Target, cytochrome b-c1 complex subunit 7 from Mesangiospermae: MASLLKAFIDPKKNFLARMHMKAISTRLRRYGLRYDDLYDQYYSMDIKEAMNRLPREVVDARNQRLKRAMDLSMKHEYLPKDLQAVQTPFRGYLQDMLALG

Starting nanobody, numbered sequentially: EVQLVESGGGLVQPGGSLRLSCAASGFSVSTNPMGWFRQAPGQEREFVAWIDPYDFEKWYSDSAKGRFTISRDNAKNTVYLQMNSLKPEDTGVYFCAKKDEEYDDYPPKYSWGQGTQVTVSS

This is the structural model for those sequences.
């Protein structure tokens, strides 16, 4: 089991945390990003090491999402609504990599 | 093997209600994003509703919002679509979908059920 349950348990117990997570989900979906895309390897040694262990396909997908998000942002556009809906903003890939060891 | 079996469609009058069911096998609905699409004759499949087990949010098309509710029952490994205040434009074949999560998220890839017909007519 990924450790993503910890992040979701807190919003279920706290109304203000739930509203915050909803706002984050909405913003991430608009640009087609995942929460883990926002981590910067320069802020944590554990994050840097996890990013170094990512499979090439995961790194390529992350880079493509970031490129798309930059392009959308520069054009002041969002993804189409049906594509926004099927994004998986809280499906982690750094936590899954750490859990695999 | 992944299988999705829809049921609960039928003929209903405008303003009526239906509950669609999607029985899943080969994976757990508790850990996989799922949703509903629909298709009228001669049209492309269009998004209706989506549930992601790791997101607190449920997502709806503009036409479904306020009238339809997606939910899941993990014990029965089933996803539901409760449709209220049905309109003739809701007529179509309703498909349950599971998103195949891959490291590359575009274009999205889905596993589909066979569909269940919903007809809203007086």
């Amino acid at each position: 089991m990924a450790s993503l349950l910890k992040a979701f348990i807190d919003p279920k117990k706290n109304f203000l945390a739930r509203m915050h997570m909803k706002a984050i989900s909405t913003r991430l979906r608009r640009y087609g990003l995942r929460y883990d895309d926002l981590y910067d390897q320069y802020y944590s040694m554990d994050i840097k090491e996890a990013m170094n262990r990512l499979p090439r396909e995961v790194v390529d997908a992350r880079n493509q999402r970031l490129k798309r998000a930059m392009d959308l942002s520069m054009k002041h556009e969002y993804l189409p609504k049906d594509l926004q809906a099927v994004q998986t903003p809280f499906r982690g890939y750094l936590q899954d990599m750490l859990a695999l060891g | 093997e992944v299988q999705l079996v829809e049921s609960g469609g039928g003929l209903v009058q405008p303003g009526g209600s239906l509950r669609l069911s999607c029985a899943a096998s080969g994976f757990s609905v508790s850990t996989n994003p799922m949703g509903w699409f629909r298709q009228a004759p001669g049209q492309e499949r269009e998004f209706v509703a989506w549930i992601d087990p790791y997101d607190f949010e449920k997502w709806y098309s503009d036409s479904a919002k306020g009238r339809f509710t997606i939910s899941r029952d993990n014990a029965k490994n089933t996803v539901y679509l409760q449709m209220n205040s049905l309109k003739p434009e809701d007529t179509g074949v309703y498909f349950c979908a599971k998103k195949d999560e891959e490291y590359d998220d575009y274009p999205p890839k889905y596993s589909w059920g066979q569909g269940t017909q919903v007809t809203v007519s007086s």

Every outcome here comes from scoring the interface of a predicted structure, so neither structures nor outcomes are measured.

## Mutant 1

Q: What does K99Q do in the binder's CDR3?

A: Predicted binding is weaker, so the start remains the running best. K99 hydrogen bonds to the backbone of target V86, and the shorter, neutral glutamine may not reach it. The mutant cannot be placed reliably, leaving that explanation unconfirmed.

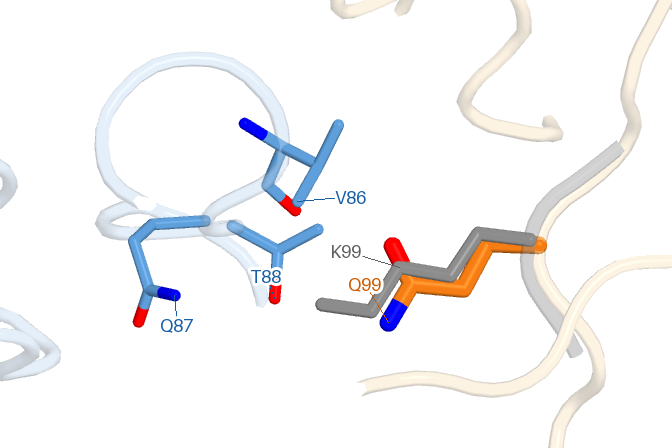
K99Q overlaid on the earlier pose near target V86, Q87 and T88, with the old side chain gray, the new one orange and target residues blue. Each close-up shows one of several predicted models, with close polar atoms joined by dashes; the text goes by what most predictions agree on, which may be fewer bonds.

## Mutant 2

Q: How do D55E in CDR2 and Y106K in CDR3 fare together?

A: The pair is predicted to bind worse. Binder D55 hydrogen bonds to target S25, forms a salt bridge with R29 and touches F90, while binder Y106 rests against target Q64 and R68. A longer acid may fit poorly, and lysine may repel R68, but the new pose is uncertain and neither swap is isolated.

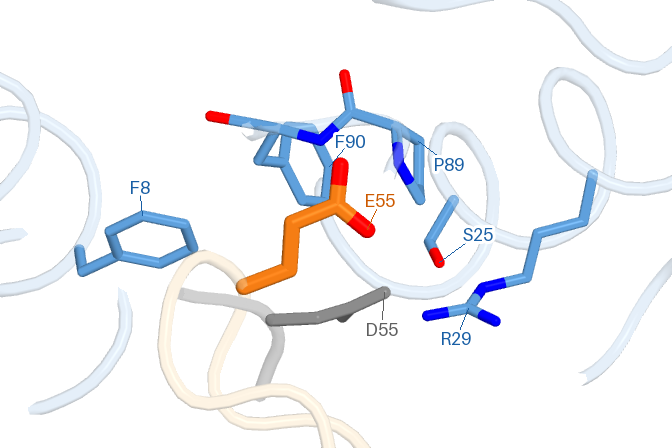
D55E overlaid on the earlier pose near target S25, R29 and F90.

## Mutant 3

Q: What follows from W50L and W59L in CDR2?

A: This mutant is inferior by the score. Both tryptophans lie against target A85, with W50 also meeting target V86 and W59 target R29. Leucines probably cover less of this surface, though no dependable pose shows it.

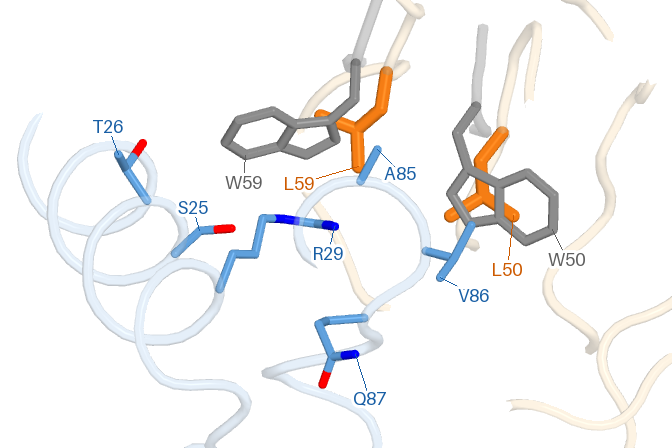
W50L and W59L near target R29, A85 and V86.

## Mutant 4

Q: What happens with D104L and Y110V in CDR3?

A: Predicted binding weakens. In the start, binder D104 has no consistent partner and Y110 leans on target V86. Losing either the charge or the ring could matter, and the mutant's placement is too uncertain to tell.

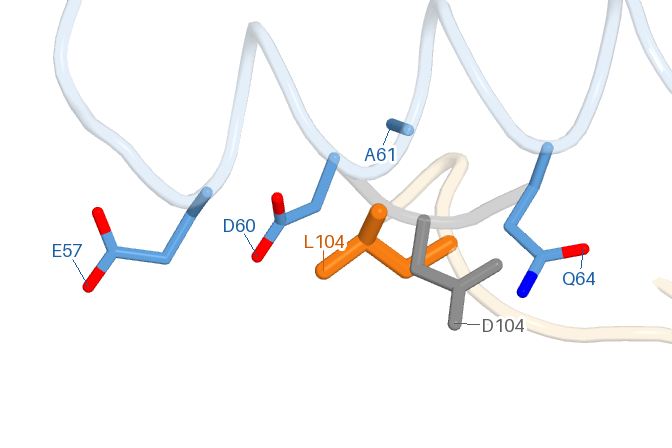
D104L near target E57, D60, A61 and Q64.

## Mutant 5

Q: How do Y54W in CDR2 and Y106L in CDR3 compare with the start?

A: The mutant is predicted to bind better and becomes the running best. Binder Y54 only grazes target F90, whereas the larger tryptophan lies against both F90 and R91. Leucine at binder 106 keeps the contacts with target Q64 and R68. The added packing may help, but neither swap can take sole credit.

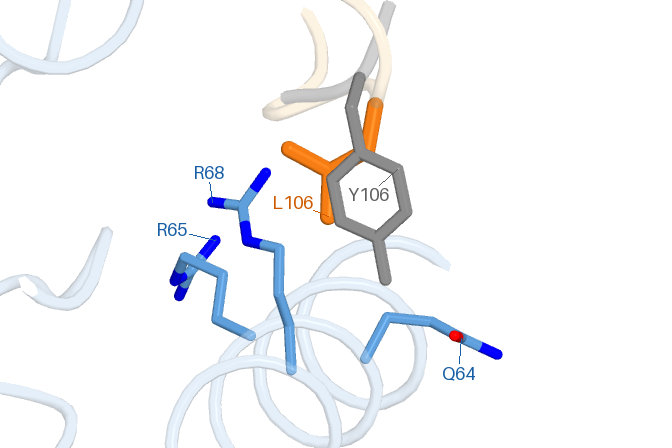
Y106L near target Q64, R65 and R68.

## Mutant 6

Q: What does removing a CDR2 side chain with F56G do?

A: Predicted binding is far stronger, and this becomes the running best. F56 only brushes target R18, and glycine has no steady contact. The gains appear in CDR3, where binder D104 now meets target Q87, hydrogen bonds to the backbone of target T88, and bonds through its own backbone to target R68. Losing the ring may let the whole binder settle differently.

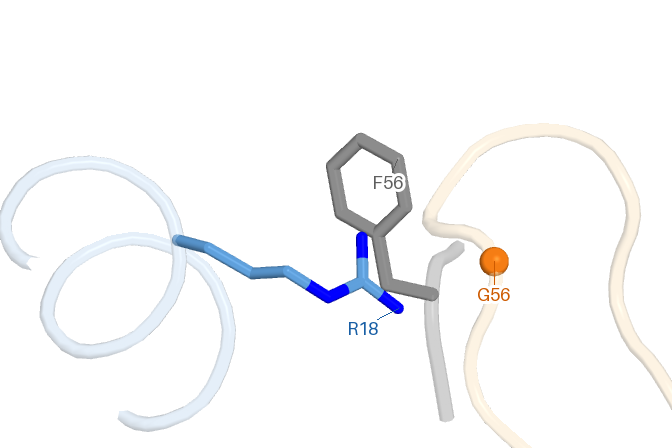
F56G near target R18.

## Mutant 7

Q: What comes of pairing the reversal W54Y with D105E in CDR3?

A: The pair is superior by the score and is carried forward as the running best. Tyrosine keeps tryptophan's contacts with target T88, F90 and R91 and adds a hydrogen bond to R91, which binder E102 now touches too. Either acid at binder 105 only skims target R68. A ring with a polar tip may suit this patch, although the swaps are not separated.

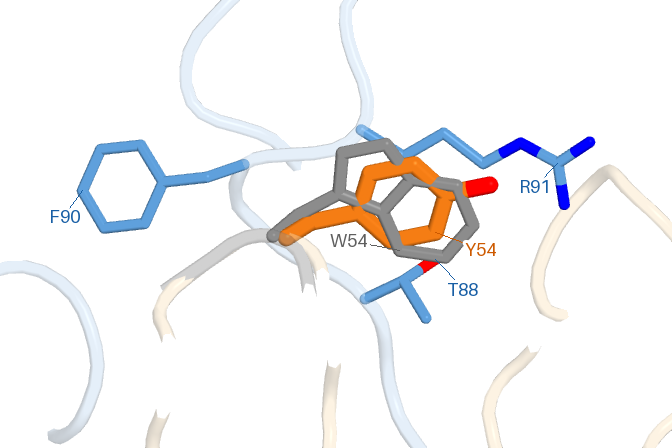
W54Y near target T88, F90 and R91.

## Mutant 8

Q: How does the binder respond to two new charges, Y54E and P108K?

A: It is predicted to bind far worse. The swaps remove the ring lying against target T88, F90 and R91 and the proline resting on target L83 and V86. Charges plausibly suit these partly nonpolar surfaces poorly, but no reliable pose emerges to apportion the loss.

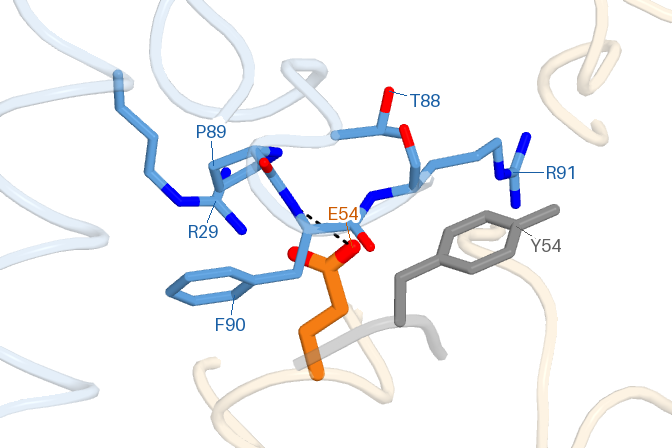
Y54E near target T88, F90 and R91.

## Mutant 9

Q: What is the effect of D52Y in CDR2?

A: Predicted binding is far weaker. D52 forms a salt bridge with target R29. Tyrosine still touches R29 and hydrogen bonds to it and to the backbones of target A85 and Q87, while binder E57 takes over the salt bridge. However, binder Y54 loses its contact with target T88 and its bond to R91, suggesting that the larger residue displaces the loop.

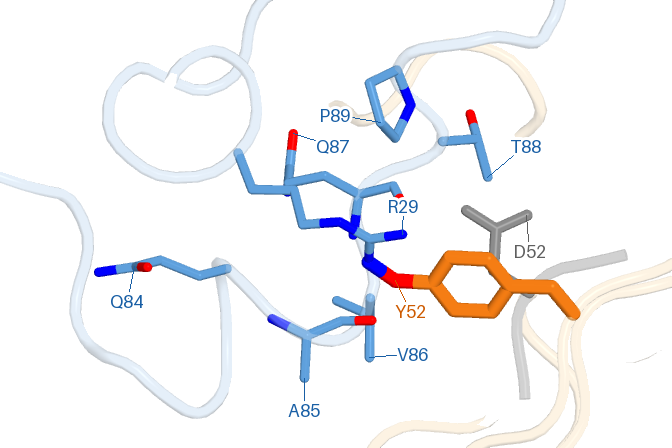
D52Y near target R29, A85 and Q87.

## Mutant 10

Q: Where do L106W and Y110M leave the design?

A: It is inferior by the score. Tryptophan keeps leucine's contacts with target R68 and L83 and adds L79, while binder 110 stays at the fringe of target V86. Target R91 gains binder E101 as a partner but loses its contact with binder E102 and its bond to Y54. That rearrangement may outweigh the extra packing, and either swap could cause it.

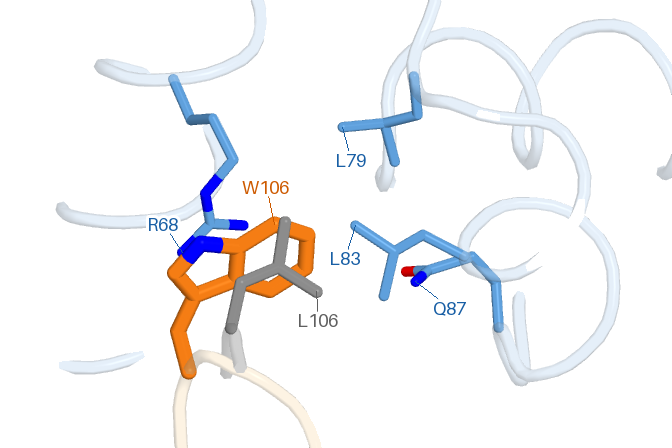
L106W near target R68, L79 and L83.

## Mutant 11

Q: What about L106V alone?

A: This mutant is predicted to bind far worse. Leucine spans target R68 and L83, whereas the shorter valine reaches only R68. Contacts also shift elsewhere, with binder W50 leaving target A85 and binder E102 losing its backbone bond to target R34. Leucine's reach seems to help seat the loop.

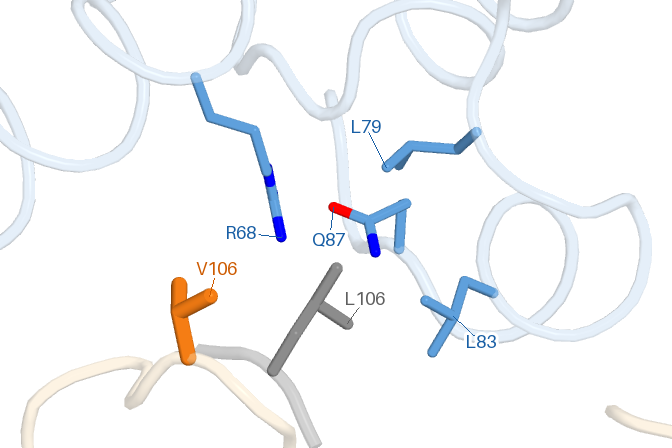
L106V near target R68 and L83.

## Mutant 12

Q: What do E102K and D104N do in CDR3?

A: They make predicted binding far weaker. Binder E102 contacts target R34 and R91, but lysine holds neither. Binder D104 forms a salt bridge with target R34 and engages R68, Q87 and T88, while asparagine manages only a hydrogen bond to R34. This arginine-rich surface probably favors negative charge, though each swap's share is unknown.

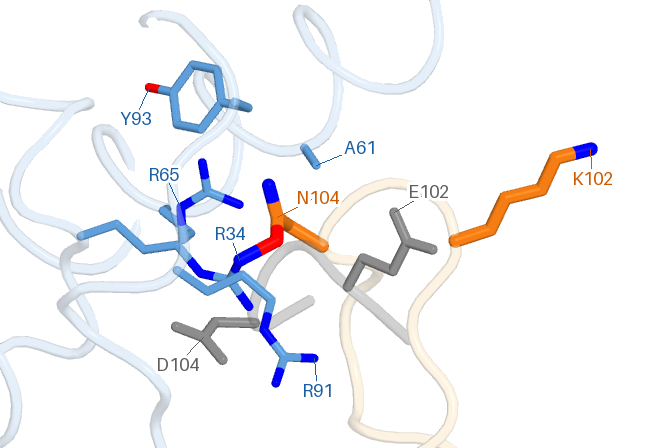
E102K and D104N near target R34, R65 and R91, with the old binder overlaid on the new pose.

## Mutant 13

Q: How does W59Y fare in CDR2?

A: It is about level by the score, and the running best keeps W59. Tyrosine preserves the contacts with target R29 and A85 and adds a hydrogen bond to R29. Binder L106 gains target L79 as binder W50 loses target A85. Either aromatic ring appears adequate.

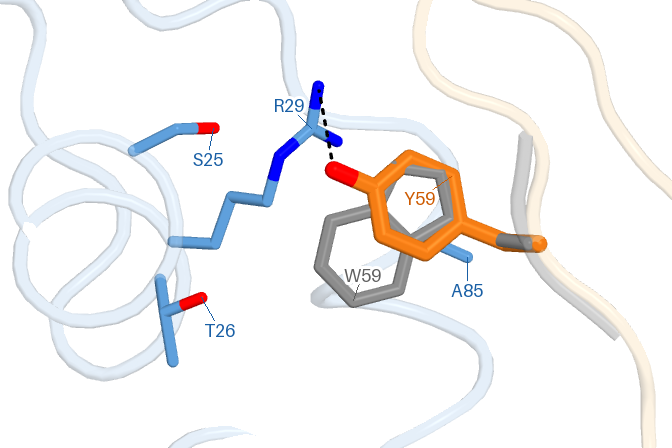
W59Y near target R29 and A85.

## Mutant 14

Q: What does the single swap D104W do?

A: The mutant is far inferior by the score. Tryptophan keeps the backbone bond to target R68 but lies against target A61 and Q64, giving up the salt bridge with R34 and the bonds to T88. Binder E101 picks up bonds to both, apparently without replacing what the small acid provides.

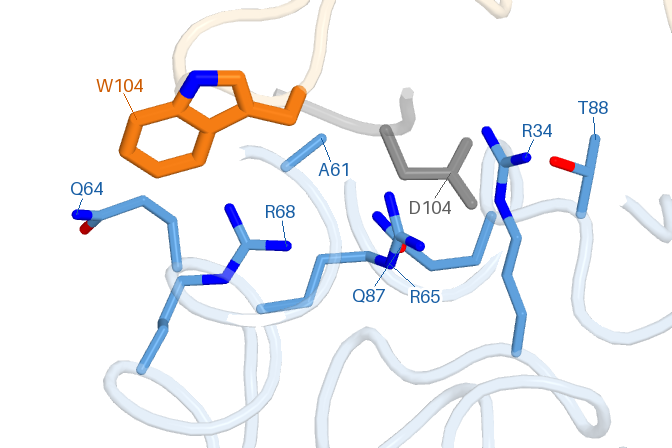
D104W near target R34, A61, Q64, R68 and T88.

## Mutant 15

Q: What happens with E102G?

A: Predicted binding is far weaker. E102 rests against target R91 and bonds through its backbone to target R34, which glycine hardly reaches. Binder E101 and E105 form salt bridges with these arginines, yet binder Y54 loses hold of target T88 and R91. E102 may help organize the site where CDR2 and CDR3 meet.

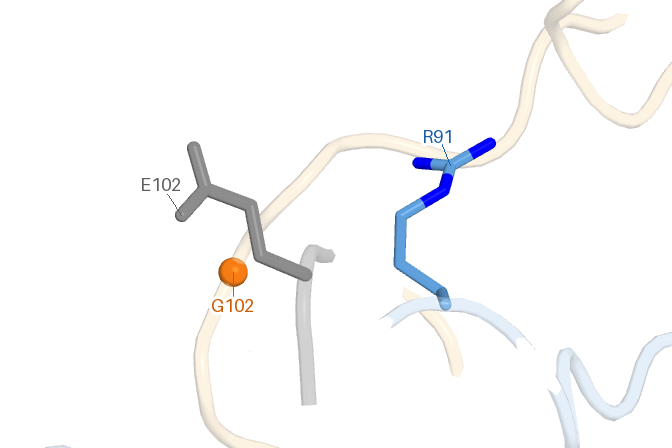
E102G near target R91.

## Mutant 16

Q: How does K99R compare with the running best?

A: Predicted binding is essentially unchanged, so K99 stays. Arginine keeps the hydrogen bond to the backbone of target V86 and adds one to Q87. Taken with K99Q, this suggests that a long, positive side chain matters more than the extra bond.

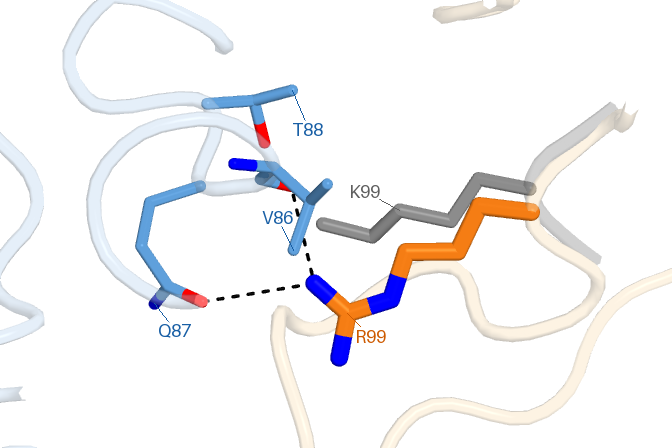
K99R near target V86, Q87 and T88.

## Mutant 17

Q: What results from E102Q with D104F?

A: The pair is predicted to bind far worse. Both acids contacting target R34 disappear, including the side chain that bonds to target T88. The model cannot place this mutant with confidence, but the loss agrees with the other swaps at these positions.

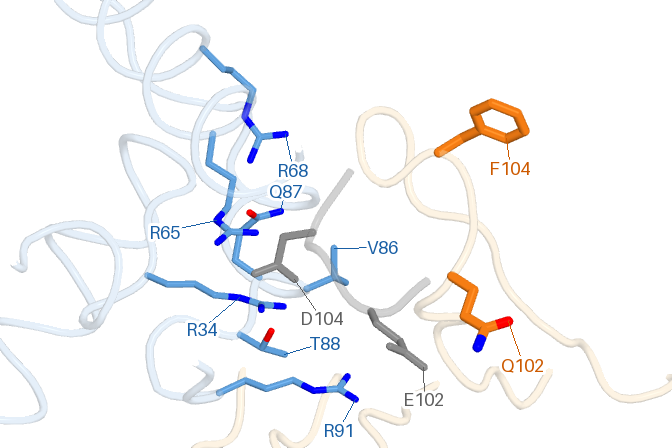
E102Q and D104F overlaid on the earlier pose near target R34, T88 and R91.

## Mutant 18

Q: What does D52Q do in CDR2?

A: It is inferior by the score. Glutamine trades the salt bridge with target R29 for bonds to the backbones of target A85 and Q87. Binder E57 again pairs with R29, while binder Y54 loses target T88, F90 and its bond to R91. As with D52Y, a longer, neutral residue seems to unsettle the loop.

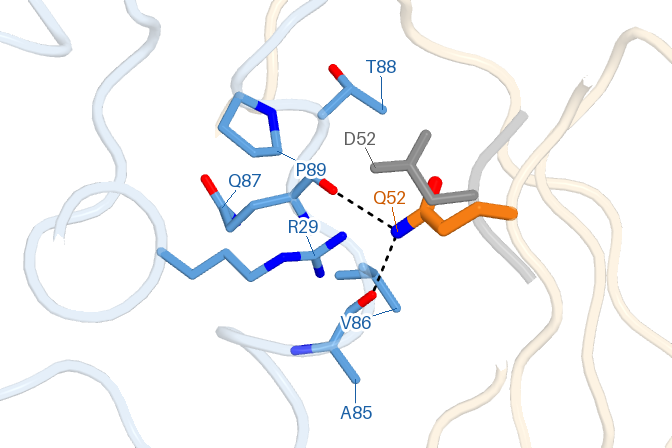
D52Q near target R29, A85 and Q87.

## The overall best

Mutant 7 ranks highest and is predicted to bind far better than the start. It carries F56G, D105E and Y106L, with position 54 back at tyrosine.

Final sequence: EVQLVESGGGLVQPGGSLRLSCAASGFSVSTNPMGWFRQAPGQEREFVAWIDPYDGEKWYSDSAKGRFTISRDNAKNTVYLQMNSLKPEDTGVYFCAKKDEEYDELPPKYSWGQGTQVTVSS

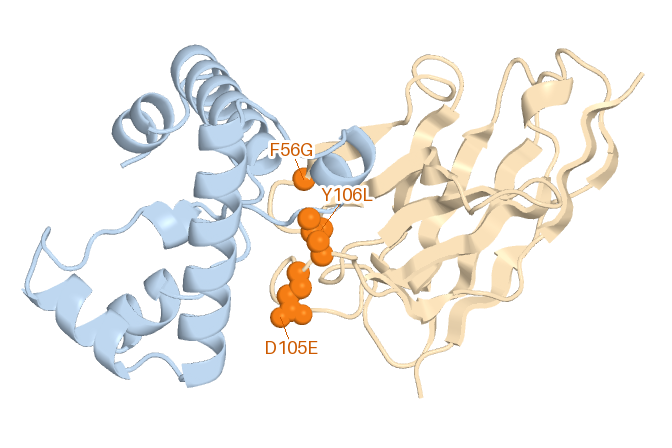
The final complex, with the target pale blue, the binder pale orange and side chains that differ from the start as orange spheres.

## What this target wants

The predictions favor acids facing the target's arginines: binder D52 and D55 at target R29, and binder E102 and D104 around target R34 and R91. Single swaps support D52, E102 and D104, while D55 is changed only in a pair.

They also favor nonpolar cover for target L83, A85 and V86, supplied by binder F47, W50, L106, P108 and either tryptophan or tyrosine at 59. Binder 54 suits an aromatic ring against target F90 and R91, 99 suits lysine or arginine, and 56 does far better as glycine than as phenylalanine.

The predictions disfavor removing the key acids or shortening L106 to valine. Less certainly, because the swaps come in pairs, they disfavor charges at binder 54, 106 or 108 and leucines at 50 and 59. New local contacts are not enough when they come with the loss of binder Y54's hydrogen bond to target R91.